The binder, a small helical protein, covers a patch on the target that mixes two characters: exposed aromatic side chains at the centre, and positively charged residues around them. The target is the very short patch repair endonuclease, an enzyme that nicks DNA beside T:G mismatches. Every structure and binding outcome described here is computed; plausible as they are, none has been measured.

Target sequence: MDVHSPEQRSFNMSRIRGKDTQPEIMVRRWLWANGYRYRLYRKDLPGKPDIVLSKYRAAIFVHGCYWHRHGCRMTTTPESRKDFWITKFNDTIKRDKSNVRALLEKSWRVMVIWECSLHGKDADFDLVAKQIKDFLHSDVRYFASGSHVID

Starting binder sequence: SVLESIGRRLKALGADPERVERAVRGARGGTPAEGRDALEAFADDAERVEREIPAADDDSEEAHVARKRLDSLQEDIAFAMVAVERRLKRQ

In silico complex, binder last:
Amino acid sequence: MDVHSPEQRSFNMSRIRGKDTQPEIMVRRWLWANGYRYRLYRKDLPGKPDIVLSKYRAAIFVHGCYWHRHGCRMTTTPESRKDFWITKFNDTIKRDKSNVRALLEKSWRVMVIWECSLHGKDADFDLVAKQIKDFLHSDVRYFASGSHVID
Amino acid sequence: SVLESIGRRLKALGADPERVERAVRGARGGTPAEGRDALEAFADDAERVEREIPAADDDSEEAHVARKRLDSLQEDIAFAMVAVERRLKRQ
Repeated sequence: MDVHSPEQRSFNMSRIRGKDTQPEIMVRRWLWANGYRYRLYRKDLPGKPDIVLSKYRAAIFVHGCYWHRHGCRMTTTPESRKDFWITKFNDTIKRDKSNVRALLEKSWRVMVIWECSLHGKDADFDLVAKQIKDFLHSDVRYFASGSHVID
Repeated sequence: SVLESIGRRLKALGADPERVERAVRGARGGTPAEGRDALEAFADDAERVEREIPAADDDSEEAHVARKRLDSLQEDIAFAMVAVERRLKRQ
């Protein structure tokens, strides 16, 4: 029946109700305002993409640069507990690469939006919005905002 | 402060409030070394929360959002740790 205990579901619900302005929300609001319809995730897709637009067979990931190791100036490594952080970073990189490859093999188109293009000193949301629109209305299989390549 | 913000986000994700508040209080002196110690404690708390989230079925939007928030929080902890380490080197 329910895959989770009521306590686990209630616990998770309580913890995600905090308010914040997340880069992912910026992208979703723009899509909605511009007439695009999307789903937040599909459990049958590798990596459970943040945003899925089935009409365009497009999956969009919104990645934090530090955690997903974009390679920009935000991508530094702590010295404290270094082995712990390096292990987490490497696992994330490997998983990201595997998910993108699996999506491409399933004939999905993949766009990665790096958080630094949405927030902070290097942000340019108008450019990102144009990139999303261009990507969705093209046959391009893979596109990533920013200058660094996952692989 | 950054530490207080991280502490509130940890508690919202289900971290033990007493452990979080103890770490925040331990950093009230405002030194980089105290900040490092608090961030190390926060990293431990985040790991405890992470173990609880993977145990939940991740077919739901709620579980997906919770994992994304934890990732963002761990990222902020790690980023803050680098900043504190840079201050410690300058001293």

On the target, helices supply Glu24, Tyr66, Trp67, Phe84, Trp85 and Lys88, while loops supply Lys43, Lys48 and the stretch from Met74 to Arg81. Two binder helices do most of the work. On helix 3, binder Asp44 and Glu47 form salt bridges with target Arg81, and binder Glu50 forms one with target Lys88. On helix 4, binder Asp71, Gln74, Glu75, Ala78, Phe79, Met81, Val82 and Glu85 run along the aromatic patch and the loop beside it. This starting design is the first current lead.

## Round 1: positions 57, 62 and 66

The edits are D57E in a binder loop, with E62D and A66V on helix 4. None of the old residues has a steady contact with the target.

By the model, the edited binder is about as likely to bind, so the current lead stays. The new side chains make no steady contact either, although the pose shifts. Two of the edits keep their negative charge, which probably helps explain the small effect.

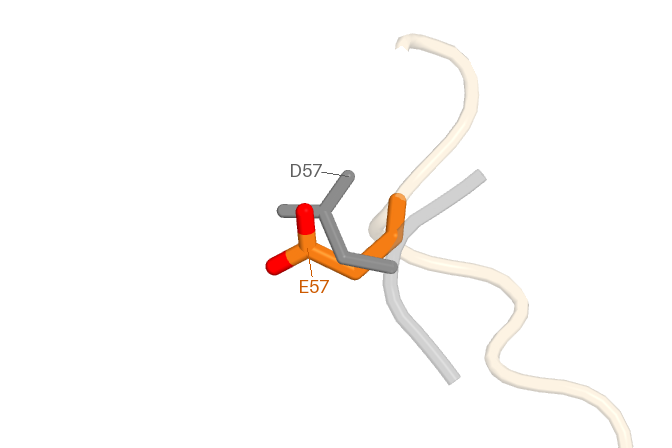
The D57E edit, with the old side chain in gray and the new one in orange; no target residue lies close enough to be drawn in blue. Here and below, any dashes link polar atoms that lie close in one sampled model; the text follows the consensus of the predictions, so the two can differ.

## Round 2: positions 52 and 59

E52D shortens an acid on helix 3 that has no steady target contact. D59H changes a loop residue whose backbone hydrogen-bonds to target Tyr41 and which rests against target Lys43.

The result is a binder about as likely to bind, by the model, and the current lead is unchanged. His59 only grazes Tyr41, Lys43 and Lys48, and elsewhere binder Phe79 loses target Met74. The loop contact seems to be a minor one.

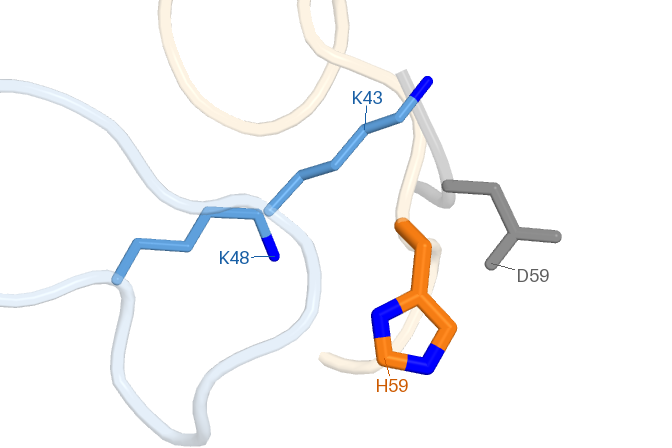
The D59H edit beside target Lys43 and Lys48, with the old binder laid onto the new pose.

## Round 3: positions 12, 57 and 71

A12Q alters a helix 1 residue that lightly touches target Arg15. D57L alters the contact-free loop position. D71V replaces an acid on helix 4 that lies against target Trp67.

The model sees no real change in how likely the binder is to bind, and the current lead stays. Val71 still lies against Trp67, Gln12 and Leu57 touch nothing steadily, and the backbone of binder Ala78 gains a hydrogen bond to target Tyr66. Trp67 evidently doesn't need an acid beside it.

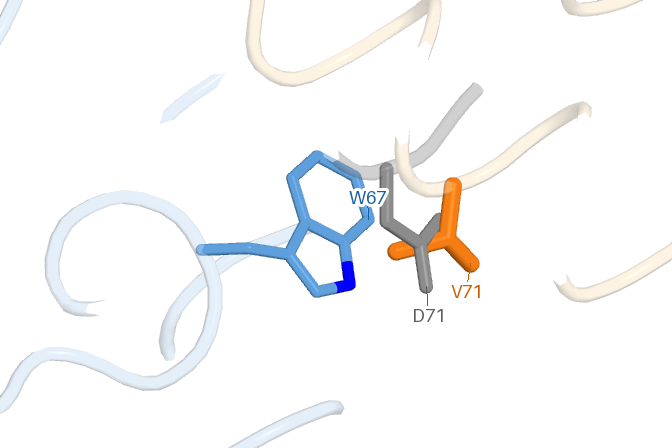
The D71V edit beside target Trp67.

## Round 4: positions 66 and 74

Both edits are on helix 4. A66G changes a residue without steady contacts, and Q74T changes one that lies against target Trp67.

This pair is less likely to bind, by the model, so the current lead stays. The model no longer settles on a trustworthy placement, and no new contacts can be read. Threonine is shorter than glutamine and may cover Trp67 less well, but the two edits came together and neither can be blamed alone.

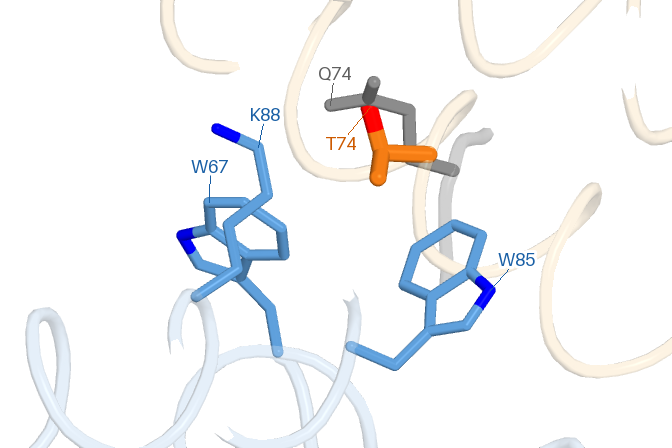
The Q74T edit near target Trp67, Trp85 and Lys88.

## Round 5: positions 69 and 82

R69N removes an arginine whose side chain hydrogen-bonds to the backbone of target Ile16. V82R replaces a valine nestled against target Thr76 and Pro78.

With both in place the binder is less likely to bind, by the model, and the current lead holds. Its placement is too uncertain for the new contacts to be described. A likely factor is the large, charged arginine taking over a small nonpolar contact, though R69N may contribute.

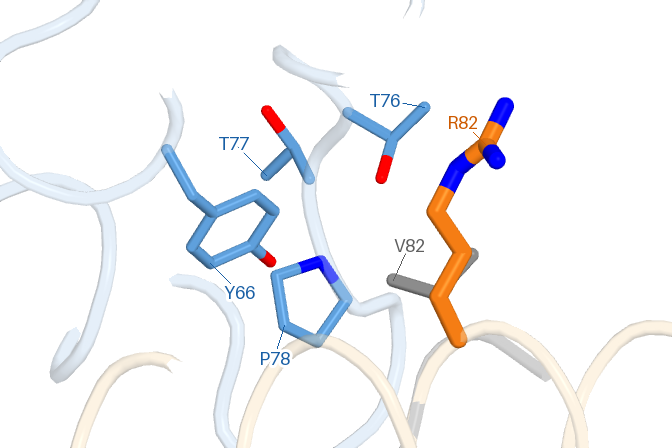
The V82R edit near target Tyr66, Thr76, Thr77 and Pro78, laid onto the earlier design's pose.

## Round 6: positions 61 and 75

E61Q and E75Q each remove a negative charge from helix 4. Glu61 rests against target Tyr41. Glu75 lies against target Gly64, Tyr66 and Trp67, and its side chain hydrogen-bonds to the backbone of Tyr66, but it also sits near target Glu115, a like charge.

The edited binder comes out about as likely to bind, by the model; the current lead remains. Gln61 only skims Tyr41. Gln75 keeps Tyr66 and hydrogen-bonds to the backbone of Trp67 instead. Relief from the like charge may be offset by the contacts given up.

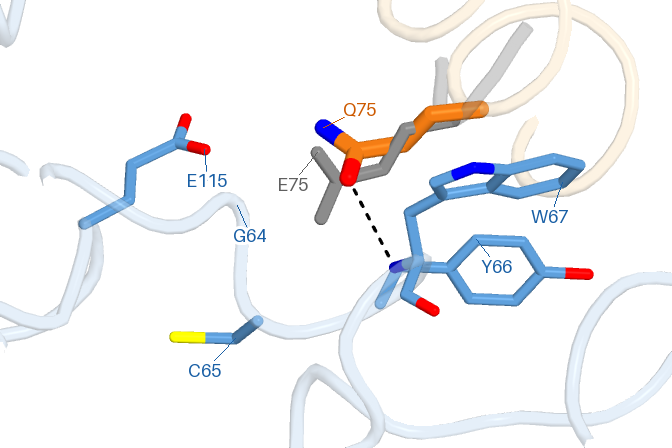
The E75Q edit among target Gly64, Cys65, Tyr66, Trp67 and Glu115.

## Round 7: positions 44, 65 and 79

D44N neutralises the helix 3 acid that forms a salt bridge with target Arg81. V65R adds charge at a helix 4 position with no steady contact. F79Y adds a hydroxyl to the ring that lies against target Met74.

Nothing much changes: the binder is about as likely to bind, by the model, and the current lead stays. Asn44 holds Arg81 through a hydrogen bond, Arg65 finds no steady partner, and Tyr79 moves to target Asn12 and Tyr66. Binder Ala43 also comes to rest on Arg81. Since Glu47 also pairs with Arg81 in the lead, one lost charge may be affordable.

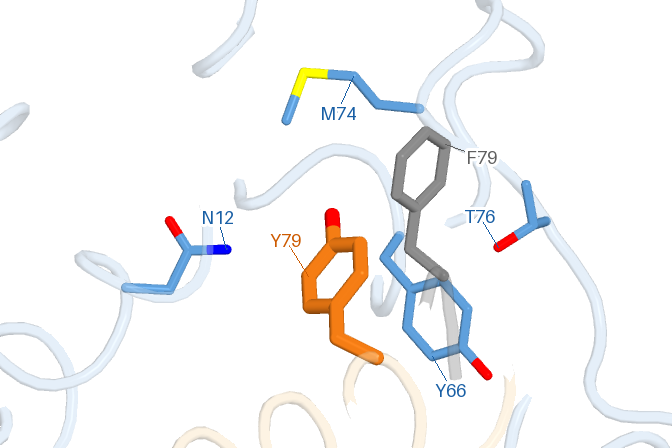
The F79Y edit near target Asn12, Tyr66, Met74 and Thr76.

## Round 8: positions 74 and 78

Q74K puts a positive charge where glutamine lies against target Trp67. A78N enlarges a small helix 4 residue set against target Tyr66 and Trp85.

Less likely to bind is the model's verdict, and the current lead is kept. The predicted placement is unreliable, so the new contacts stay unknown. Asparagine is bulkier and more polar than alanine, which probably suits two aromatic neighbours poorly, but Q74K could share the blame.

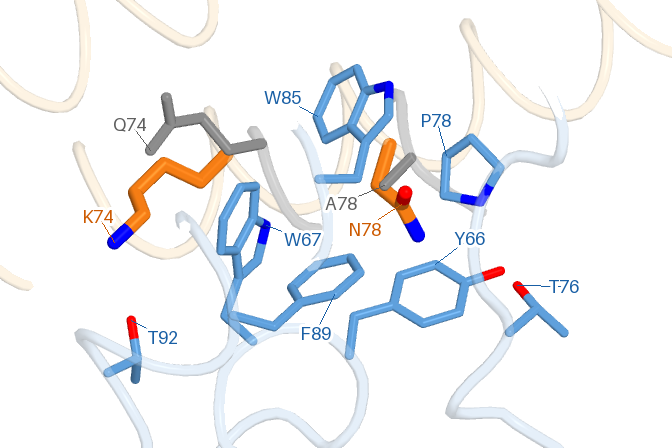
The Q74K and A78N edits near target Tyr66, Trp67, Thr76, Pro78, Trp85, Phe89 and Thr92.

## Round 9: positions 59 and 69

D59R reverses the charge of the loop residue near target Tyr41 and Lys43. R69L removes the side chain that hydrogen-bonds to the backbone of target Ile16.

By the model this binder is about as likely to bind, and the current lead carries on. Arg59 just reaches target Lys48, Leu69 has no steady contact, and the pose shifts. Both original contacts look dispensable, at least when lost together.

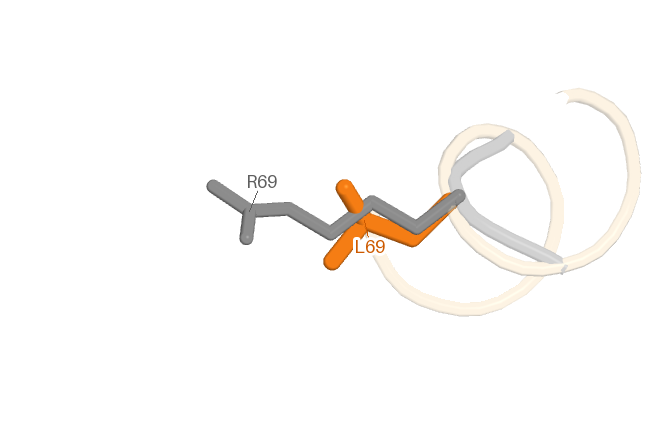
The R69L edit, with the old binder laid onto the new pose; no target residue lies close enough to be drawn.

## Round 10: positions 12 and 86

A12I enlarges the helix 1 residue near target Arg15. R86F swaps charge for an aromatic ring near the end of helix 4, where arginine lightly touches target Thr76.

The edited binder is about as likely to bind, by the model, and the current lead does not change. Neither new side chain makes a steady contact. As the pose shifts, binder Glu40 settles against target Arg81 while Phe79 loses Met74. These positions seem to lie at the margin of the interface.

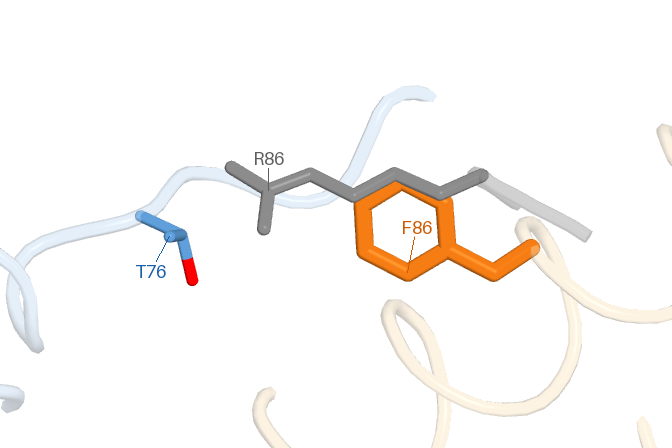
The R86F edit near target Thr76.

## Round 11: positions 61, 78 and 85

E61L replaces the acid beside target Tyr41. A78D places a charge beside target Tyr66 and Trp85. E85D shortens an acid that rests on target Pro78, Glu79 and Ser80, with its side chain hydrogen-bonding to the backbone of the last two.

Together they make the binder less likely to bind, by the model, and the current lead stays. No dependable placement emerges. A charged aspartate facing aromatic rings is one plausible cause; the shorter acid at 85 is another, and this round can't separate them.

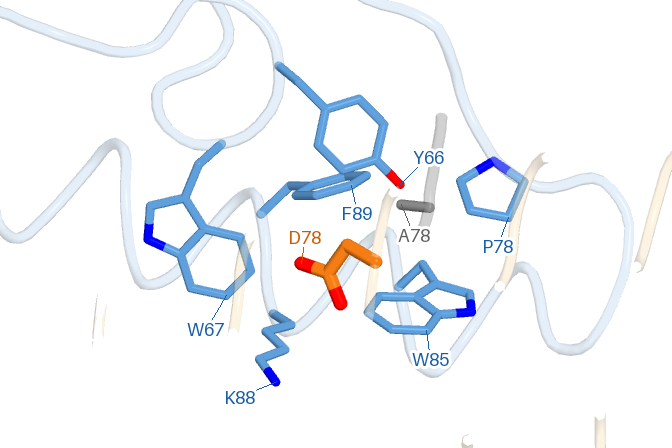
The A78D edit near target Tyr66, Trp67, Pro78, Trp85, Lys88 and Phe89.

## Round 12: positions 65, 75 and 85

V65F enlarges a side chain without steady contacts. E75W puts a bulky ring where glutamate meets target Gly64, Tyr66 and Trp67. E85Y removes the acid that hydrogen-bonds to the backbone of target Glu79 and Ser80.

The model rates the result less likely to bind, leaving the current lead in place. Again the placement can't be trusted. Tryptophan may simply be too large for position 75, but the loss of Glu85 is an equally open explanation.

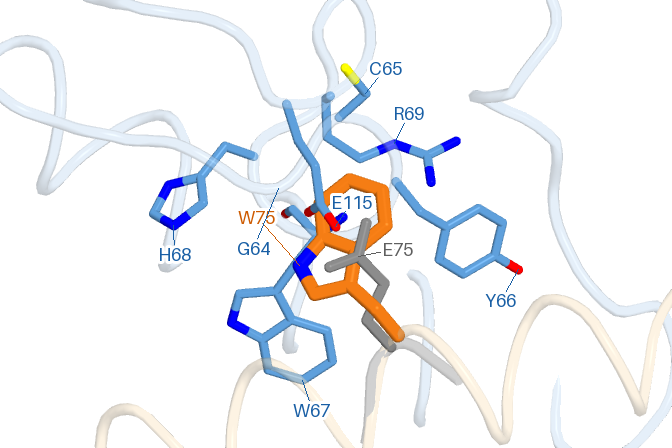
The E75W edit near target Gly64, Cys65, Tyr66, Trp67, His68, Arg69 and Glu115, laid onto the earlier design's pose.

## Round 13: positions 50, 55 and 67

E50D shortens the helix 3 acid that pairs with target Lys88. A55T, in a loop, and R67K, on helix 4, alter residues with no steady target contact.

This version is about as likely to bind, by the model, and the current lead stands. Asp50 keeps the salt bridge with Lys88, while Thr55 and Lys67 remain without steady contacts. Keeping the charge at 50 probably matters more than the exact length.

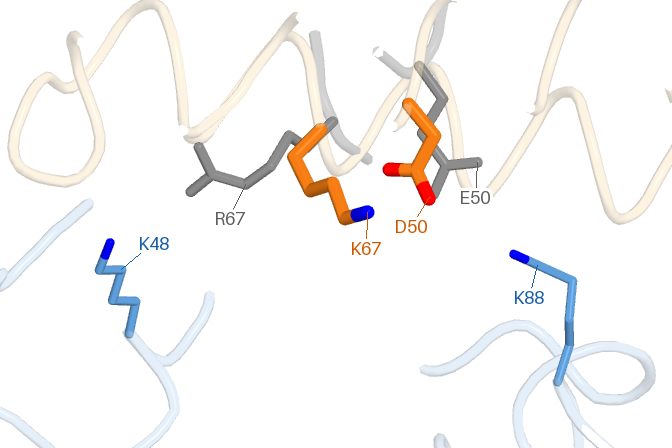
The E50D and R67K edits near target Lys48 and Lys88.

## Round 14: positions 71, 75 and 79

All three edits are on helix 4. D71L replaces the acid against target Trp67. E75K reverses the charge of the residue that touches Gly64, Tyr66 and Trp67 near target Glu115. F79H replaces the ring against target Met74.

This time the binder is more likely to bind, by the model, and all three edits carry forward into a new current lead. Leu71 stays against Trp67, and its backbone now hydrogen-bonds to that residue. Lys75 and His79 both rest on Tyr66. Binder Ala43 reaches target Arg81, and Ala78 reaches target Pro78. Leucine is a natural nonpolar partner for tryptophan, but valine at 71 brought no gain in its own group of edits, so the credit belongs to the trio.

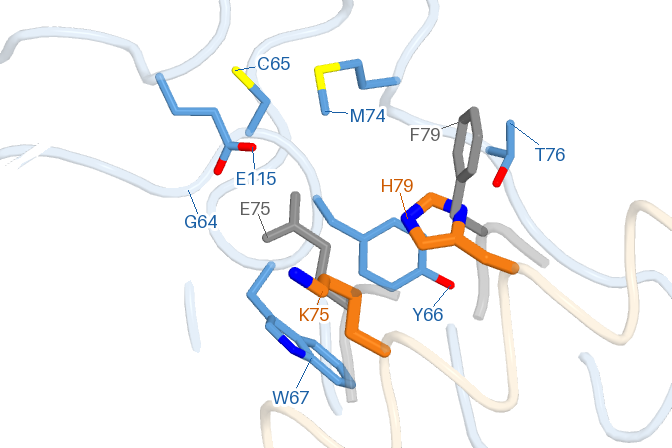
The E75K and F79H edits near target Gly64, Cys65, Tyr66, Trp67, Met74, Thr76 and Glu115.

## Round 15: positions 71 and 78

L71W enlarges the new leucine beside target Trp67. A78E puts a long acid where alanine touches target Tyr66, Pro78 and Trp85.

The pair is far less likely to bind, by the model, and the current lead stays. No reliable placement survives. Both edits add bulk at close contacts, and glutamate also brings charge to a mostly nonpolar spot; either could be responsible.

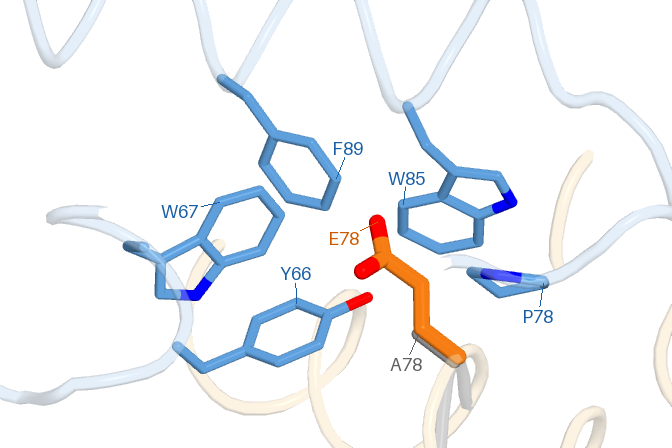
The A78E edit near target Tyr66, Trp67, Pro78, Trp85 and Phe89, laid onto the earlier design's pose.

## Round 16: positions 50 and 71

E50Q removes the charge that pairs with target Lys88. L71F puts an aromatic ring in place of the leucine beside target Trp67.

Here too the binder becomes far less likely to bind, by the model, and the current lead is retained. The new contacts can't be read with confidence. Glutamine cannot form the salt bridge that aspartate preserved, which may matter, but the larger ring at 71 is also suspect.

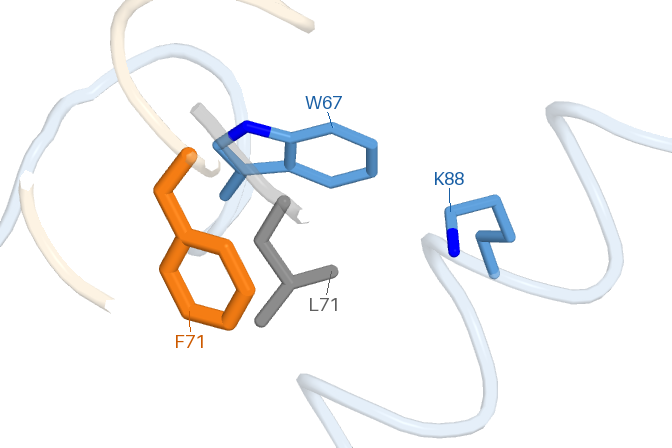
The L71F edit near target Trp67 and Lys88.

## Round 17: positions 34 and 66

E34A removes a negative charge from helix 3, and A66R adds a positive one to helix 4. Neither old residue has a steady target contact.

The binder is now far more likely to bind, by the model, and both edits join the current lead. Ala34 and Arg66 still touch nothing steadily. The changes appear elsewhere: binder Glu40 trades its hydrogen bond to target Ser80 for a salt bridge with Arg81, Ala46 meets Trp85, and Glu50 also rests on Phe84. The contacts don't show how the two edits bring this about.

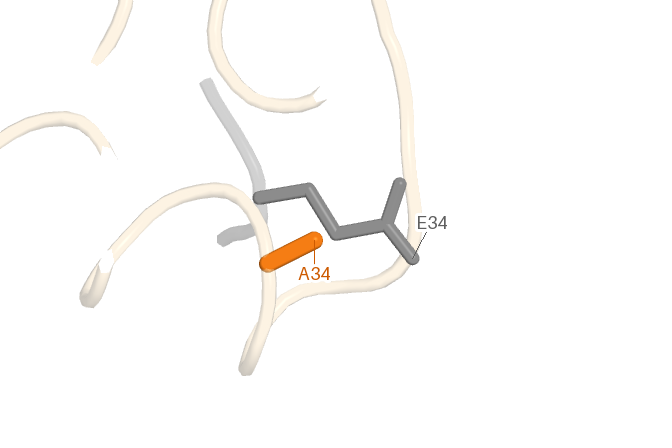
The E34A edit, with the old binder laid onto the new pose; no target residue lies close enough to be drawn.

## The final design

The last lead is the best design overall, and by the model it is far more likely to bind than the starting one. It carries E34A, A66R, D71L, E75K and F79H.

Final binder sequence: SVLESIGRRLKALGADPERVERAVRGARGGTPAAGRDALEAFADDAERVEREIPAADDDSEEAHVRRKRLLSLQKDIAHAMVAVERRLKRQ

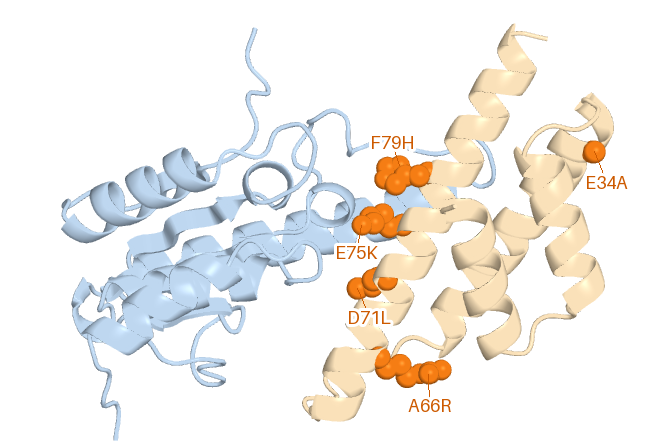
The whole final complex, with the target in pale blue, the binder in pale orange, and the side chains that differ from the start as orange spheres.

## What this target wants from a binder

The predictions favor acids on helix 3 facing the target's positive charges: Glu40, Asp44 and Glu47 toward Arg81, and Glu50 toward Lys88. Asp44 tolerates asparagine, and Glu50 tolerates aspartate, in the groups tested.

On helix 4, they favor a small alanine at 78, against Tyr66, Pro78 and Trp85. Asparagine, aspartate and glutamate there all appear in weaker groups, though never alone. Leucine at 71 suits Trp67; valine is tolerated, while phenylalanine and tryptophan are best avoided. Gln74, Val82 and Glu85 are also worth keeping, since every group that changes one of them does worse. Position 75 accepts glutamine or lysine, but tryptophan is a risk. Position 79 accepts tyrosine or histidine.

Loop position 59 and the outlying position 12 look forgiving. Yet the final round shows that residues without direct contacts can still accompany a large predicted gain, so they deserve testing too. Because the edits came in groups, each preference is a lead to test singly, not a settled rule.